# Nanobody mutations against a thiolation domain protein

The target is an amino acid thiolation domain containing protein from Pseudonocardiaceae.

Target sequence: MDSALADLGREYEVVVGRPLDRPHLDIFDLGLDSMAVLALIGRLRDLGYPVRMDDFVNAESLHEVARAMAGTRA

Starting nanobody, numbered sequentially: QVQLVESGGGLVQPGGSLRLSCVASGFTFSDYNMNWFRQAPGKEREFVAGVLRGDSSTYYADSVKGRFTVSRDDAKNTVYLQMNSLKPEDTGVYYCKRSGTLLLPSLWGQGTQVTVSS

Computed backbone of the complex, before any changes:
Amino acid sequence: MDSALADLGREYEVVVGRPLDRPHLDIFDLGLDSMAVLALIGRLRDLGYPVRMDDFVNAESLHEVARAMAGTRA
Amino acid sequence: QVQLVESGGGLVQPGGSLRLSCVASGFTFSDYNMNWFRQAPGKEREFVAGVLRGDSSTYYADSVKGRFTVSRDDAKNTVYLQMNSLKPEDTGVYYCKRSGTLLLPSLWGQGTQVTVSS
Repeated sequence: MDSALADLGREYEVVVGRPLDRPHLDIFDLGLDSMAVLALIGRLRDLGYPVRMDDFVNAESLHEVARAMAGTRA
Repeated sequence: QVQLVESGGGLVQPGGSLRLSCVASGFTFSDYNMNWFRQAPGKEREFVAGVLRGDSSTYYADSVKGRFTVSRDDAKNTVYLQMNSLKPEDTGVYYCKRSGTLLLPSLWGQGTQVTVSS
């Protein structure tokens, strides 16, 4: 979880341009649109996480995405 | 009839306590993260506290940590905000929010006024 959340936060910052301070807020509160999510997916897959758009469309926060990311590496 | 109805706001002295409730209807409450936001006069709406679906993990804005407690009761379709040690800076309209996703927009309540004043 901690390293998955850290990786997600770093890639979020590259895509969005500000730190991921509140990973528990929903996608809209975090300023993400579909294009930003696609970019983030590509970056996370480059790190070895098998994330998909499905992991984001049903997620109510990036904290949930990070939890799913941690499960895929365990 | 999908809606969120907040209650429990009012006027309270500094150092006092209030307990806010938000009753949900028209959807499967346990499937959603729930949050509290507030808006003070002349300021933007800000996050206060949230409680996640599933394991009910909680999270708080730094300004309220240790003073506020968020909780949920899925059997009653209700999210609560216990506010202790209230300060004048806590004054504002408190909104209950159901989290959204890329496919489903978030849902807001109408708000309940909290005024902390001597």

Every structure and binding outcome described here is a computational prediction, not a measurement.

Trial 1. T101S+L104P+S106T, all in CDR3, is predicted to destabilize the complex. In the starting design, Thr101 hydrogen-bonds to the backbone of target Val57 and lies against target Asn58, Ala59 and Glu60, while Leu104 and Ser106 only graze the target. The variant has no reliable pose. Serine offers less packing surface, and proline may distort the loop.

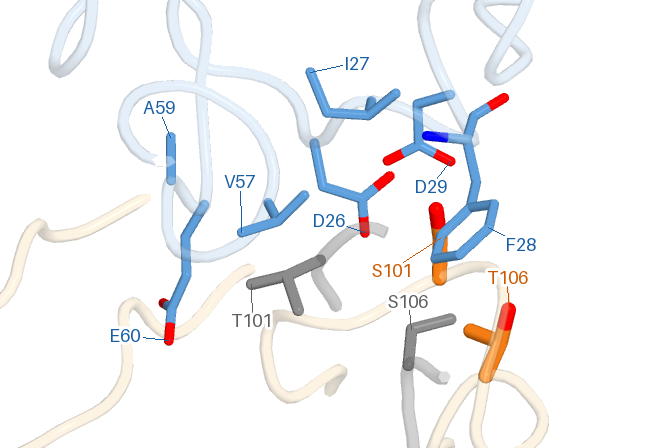
T101S and S106T overlaid on the earlier pose near target Asp26, Val57 and Glu60, with old side chains gray, new ones orange and target residues blue. The close-ups each come from a single predicted structure, whose polar contacts are dashed; the text follows the consensus of the predictions, so the two can differ.

Trial 2. With D31T+Y32G+S99T, predicted binding is weaker. Tyr32 in CDR1 and Ser99 in CDR3 both rest against target Glu60, which Asp31 only brushes. No dependable pose emerges, plausibly because glycine removes the aromatic ring from this patch.

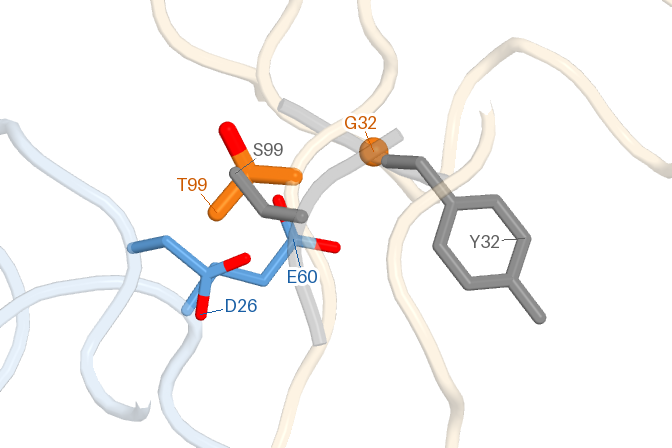
S99T and Y32G with target Asp26 and Glu60.

Trial 3. Y59T+S99H also weakens predicted binding. Tyr59 in CDR2 packs against target His24, and Ser99 against target Glu60. The variant's placement is uncertain, but threonine may be too short to replace the ring and histidine too bulky for position 99.

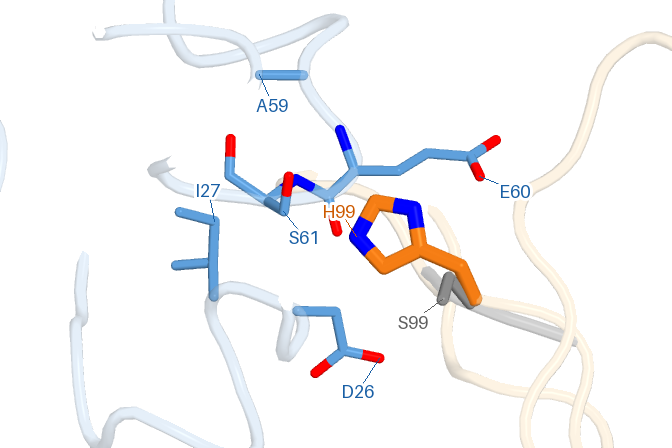
S99H overlaid on the earlier pose near target Asp26 and Glu60.

Trial 4. G100D+S106A is predicted to destabilize the complex. The backbone of CDR3 Gly100 hydrogen-bonds to target Asp26, whereas Ser106 is peripheral. The variant cannot be placed reliably, and an added carboxylate would probably repel that aspartate.

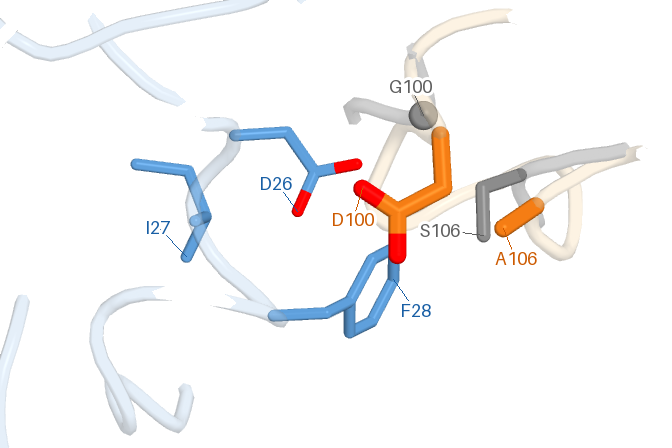
G100D and S106A overlaid on the earlier pose near target Asp26 and Phe28.

Trial 5. D31E+T101R is predicted to stabilize the complex greatly and becomes the current lead. Arg101 gives up threonine's hydrogen bond to target Val57 and its contact with target Ala59, but keeps the packing on target Asn58 and Glu60 and forms a salt bridge with the latter. Binder Leu102 gains contact with target Met53, while Leu103 loosens from target Val57. Glu31, like the aspartate before it, only skims target Glu60. The new charge pair is thus the likeliest cause, although neither mutation is tested alone.

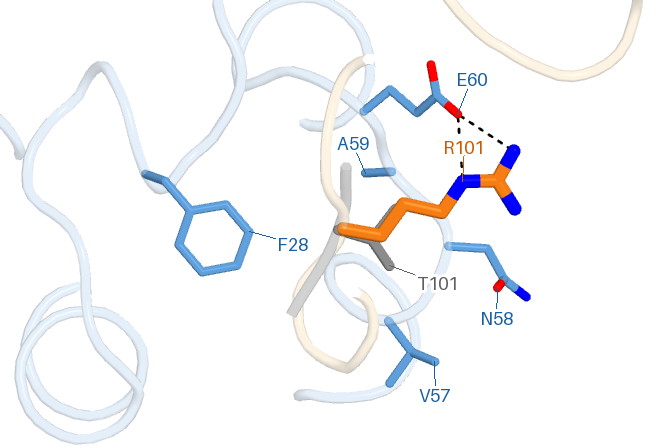
T101R with target Val57, Asn58, Ala59 and Glu60.

Trial 6. Y59F+S99T+S106G gives stronger predicted binding and is carried forward as the current lead. Thr99 hydrogen-bonds to target Glu60 and packs against target Asp26, where serine only rested on the glutamate. Phe59 stays against target His24 but loses the hydrogen bond that Tyr59 made to its backbone in the previous lead. Gly106 drops the bond between Ser106 and target Asp26. A snugger fit at 99 may outweigh these losses, which would suggest that S99T was not the problem in trial 2.

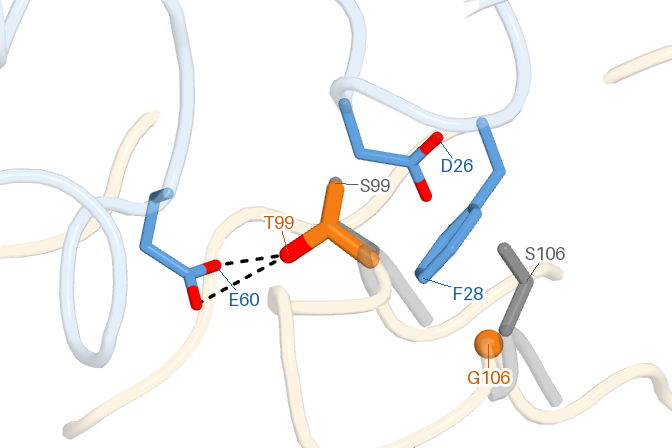
S99T and S106G with target Asp26, Phe28 and Glu60.

Trial 7. Predicted binding is much weaker with R53Y+K97H+T99A. In the current lead, CDR2 Arg53 forms a salt bridge with target Glu64 and a hydrogen bond to the backbone of target Asn58, while Lys97 pairs with target Asp26 and Asp29. The variant, which has no reliable pose, strips positive charge and the Thr99 hydroxyl from an interface with an acidic surface.

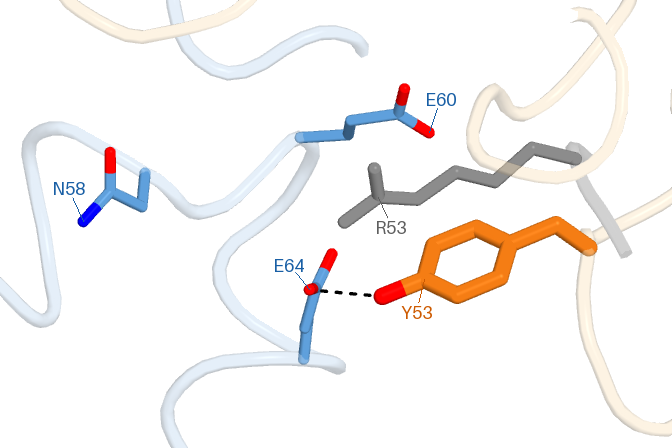
R53Y with target Asn58, Glu60 and Glu64.

Trial 8. K97H+G100N+L102M is predicted to destabilize the complex severely. These CDR3 positions supply salt bridges to target Asp26 and Asp29, a backbone bond to that Asp26, and packing against target Ile27, Met53, Phe56 and Val57, respectively. No trustworthy pose remains. Histidine, shorter and mostly neutral, is probably a poor substitute for lysine.

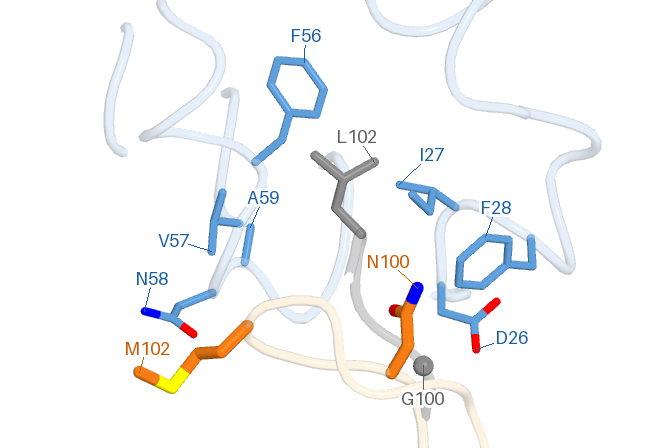
L102M and G100N overlaid on the earlier pose near target Asp26, Ile27, Phe56 and Val57.

Trial 9. F59Y+R101N makes predicted binding much weaker. Asn101 packs against target Val57 and Asn58 but has no salt bridge to target Glu60, and binder Leu102 loses target Met53. Several gains fail to compensate: Tyr59 hydrogen-bonds to target His63, framework Phe47 meets target His24, and Leu102 forms a backbone bond with target Val57. Because Tyr59 was tolerated in trial 5, losing the arginine is the likelier cause.

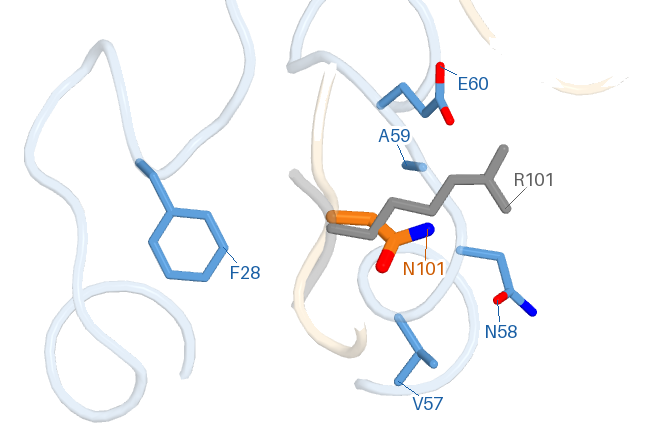
R101N with target Val57, Asn58 and Glu60.

Trial 10. A large predicted destabilization follows R53N+F59R, both in CDR2. Asparagine cannot reproduce the Arg53 salt bridge to target Glu64, and arginine replaces the ring lying against target His24. The pose is uncertain, but positive charge apparently cannot simply be moved along this loop.

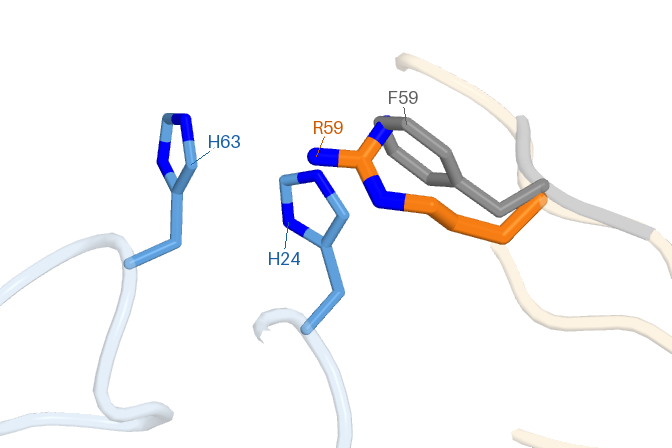
F59R overlaid on the earlier pose near target His24 and His63.

Trial 11. K97R+R101L+L104Y sharply weakens predicted binding, and no reliable pose is found. Leucine cannot pair with target Glu60 as Arg101 does. Arg97 keeps the charge that faced target Asp26 and Asp29 but changes its shape, and Tyr104 enlarges a residue that only grazed target Phe28.

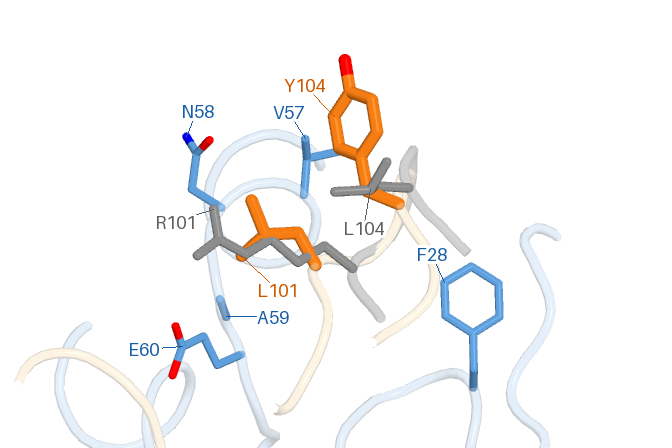
R101L and L104Y with target Phe28, Asn58 and Glu60.

Trial 12. Y32Q+R53S+F59Y is predicted to be strongly destabilizing. Tyr32 and Arg53 both lie against target Glu60 in the current lead, and Phe59 against target His24. The variant lacks a dependable pose, probably because it gives up both the ring at 32 and the charge that reaches target Glu64.

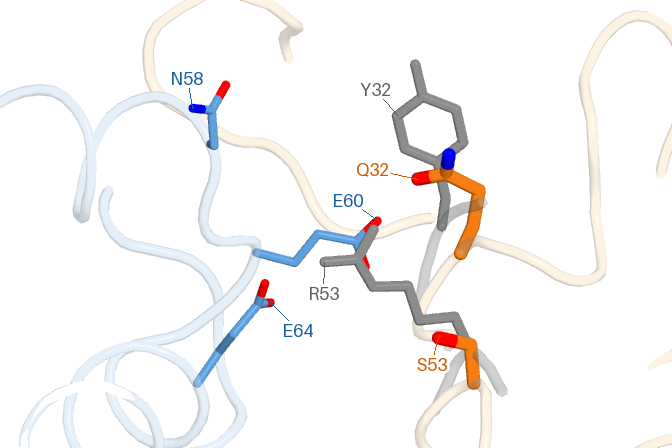
R53S and Y32Q with target Asn58, Glu60 and Glu64.

Trial 13. With Y32N+F59Y+L103I, predicted binding is far weaker and the pose uncertain. Position 59 keeps the kind of ring that met target His24, and Leu103 had only slight contact with target Val57. Losing the Tyr32 packing against target Glu60 is therefore the more plausible cause.

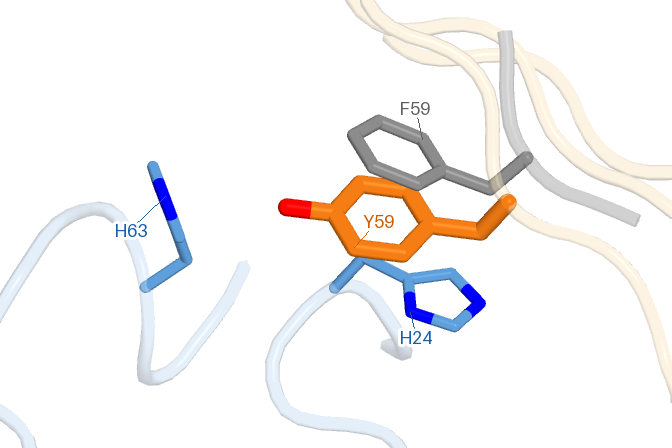
F59Y with target His24 and His63.

Trial 14. K97R+L104I is predicted to destabilize the complex greatly, leaving no reliable pose despite its conservative chemistry. The larger guanidinium group may fit target Asp26 and Asp29 less well than lysine's amine. Alternatively, branching at 104, on the fringe near target Phe28, may disturb CDR3.

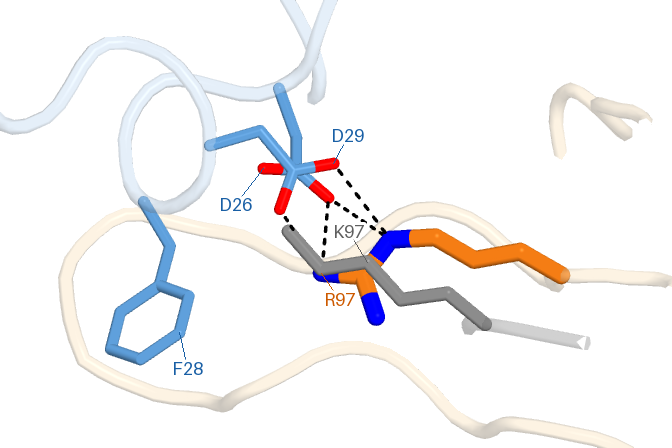
K97R with target Asp26, Phe28 and Asp29.

Trial 15. Predicted binding is much weaker for Y32P+L52P. Tyr32 packs against target Glu60, and Leu52 against target His24. The variant cannot be placed with confidence, and the prolines may both remove this packing and bend CDR1 and CDR2.

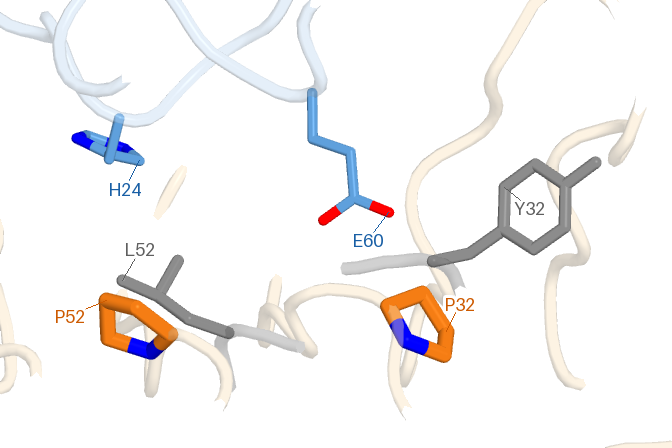
Y32P and L52P with target His24 and Glu60.

Trial 16. R53S+L102F is predicted to destabilize the complex substantially. Ser53 makes no lasting contact, forfeiting the arginine's hold on target Asn58, Glu60 and Glu64. Phe102 keeps target Ile27, Met53 and Val57, adds Ser34 and Val37, and loses Phe56, while binder Phe47 gains target His24. The hydrophobic patch appears to accommodate a ring, but broader packing does not seem to offset the lost polar contacts.

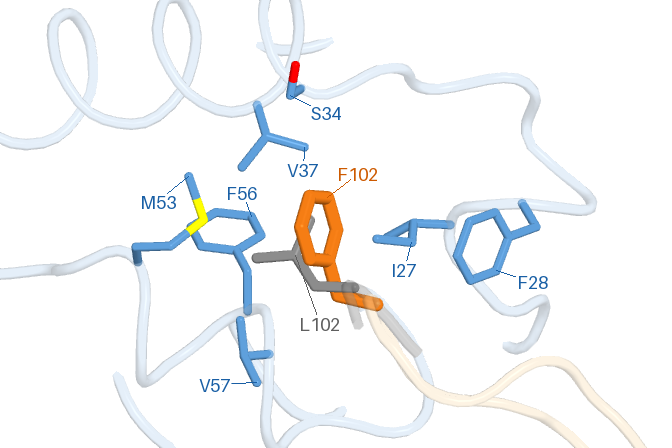
L102F with target Ile27, Ser34, Val37, Met53, Phe56 and Val57.

Trial 17. E31L+Y32F+L104I gives far weaker predicted binding. Leu31 remains marginal, Phe32 only brushes target Glu60 where tyrosine packed against it, and Ile104 loses the light contact with target Phe28. Binder Arg53 also loses its hydrogen bond to target Asn58. The tyrosine hydroxyl may help organize this patch, though these modest changes do not fully explain so large a drop.

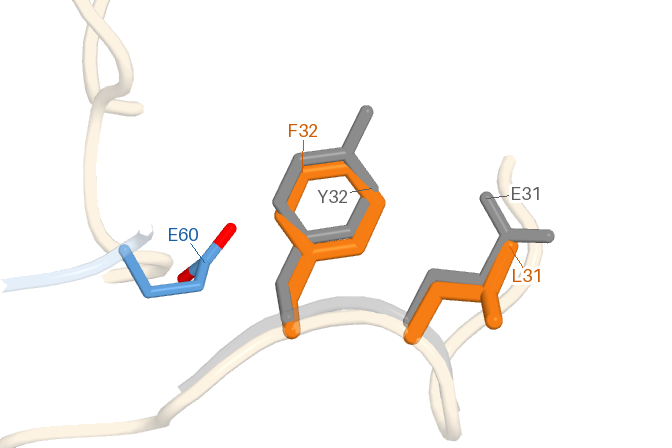
Y32F and E31L with target Glu60.

Trial 18. G100R+R101Y is predicted to weaken the complex severely and yields no trustworthy pose. Tyrosine cannot keep the Arg101 salt bridge to target Glu60. Position 100, whose backbone bonds to target Asp26, may lack room for a side chain, even one of complementary charge.

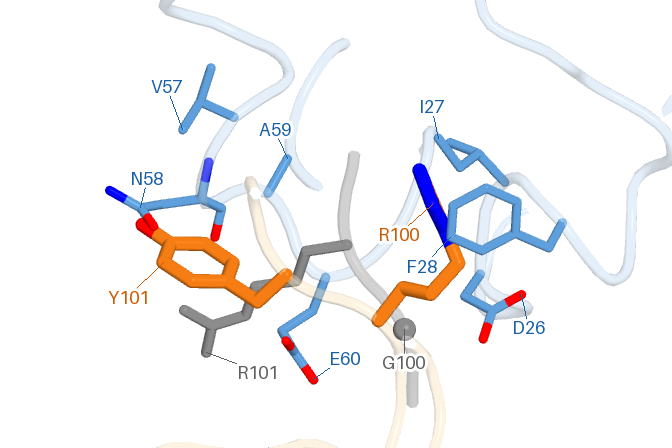
G100R and R101Y overlaid on the earlier pose near target Asp26, Asn58 and Glu60.

Trial 19. F59Y+T99G makes predicted binding much weaker, with an uncertain pose. Tyrosine retains a ring for target His24, but glycine cannot supply the Thr99 packing against target Asp26 or its hydrogen bond to target Glu60. It may also make CDR3 too flexible.

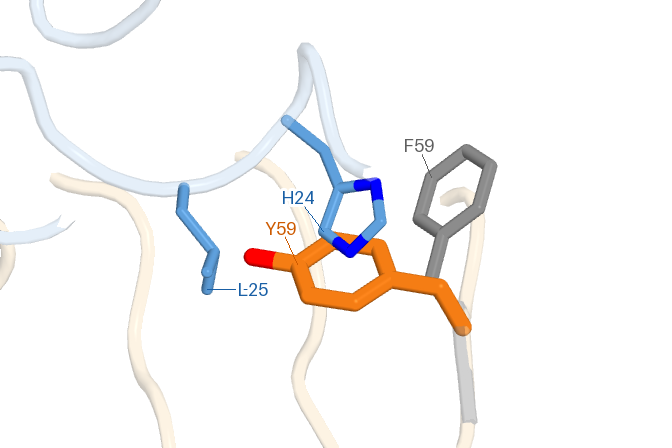
F59Y with target His24 and Leu25.

The best design overall comes from trial 6 and carries D31E+Y59F+S99T+T101R+S106G. Its interface is modelled with confidence, and its predicted binding is much stronger than that of the starting nanobody.

Final sequence: QVQLVESGGGLVQPGGSLRLSCVASGFTFSEYNMNWFRQAPGKEREFVAGVLRGDSSTFYADSVKGRFTVSRDDAKNTVYLQMNSLKPEDTGVYYCKRTGRLLLPGLWGQGTQVTVSS

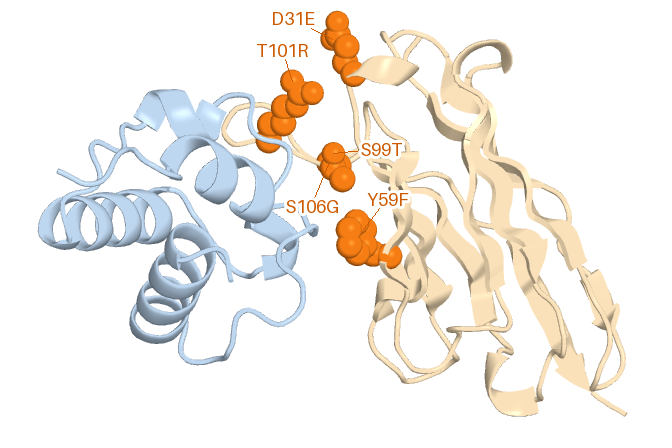
The final complex, with the target pale blue, the binder pale orange and side chains that differ from the start as orange spheres.

The predictions favor a binder that meets the target's acidic residues with well-placed positive charges: Lys97 for Asp26 and Asp29, Arg101 for Glu60, and Arg53 for Glu64. Target Glu60 is the hub, also engaged by binder Tyr32, Asn33 and a small hydroxyl-bearing residue at 99, threonine in the best design. Glycine is favored at 100, where the backbone bonds to target Asp26.

Packing completes the modelled interface. Binder Leu102 supplies a hydrophobic side chain for target Ile27, Met53, Phe56 and Val57. Leu52 and an aromatic residue at 59 cover target His24, and Phe47 lies against target Arg22 and Leu25. Binder positions 31 and 106 contribute little direct contact.

The predictions disfavor removing the charges at 53, 97 or 101, swapping Lys97 for arginine, replacing Tyr32, adding a side chain at 100, or putting proline in the contacting loops. Every trial combines mutations, so these preferences for individual positions remain inferences.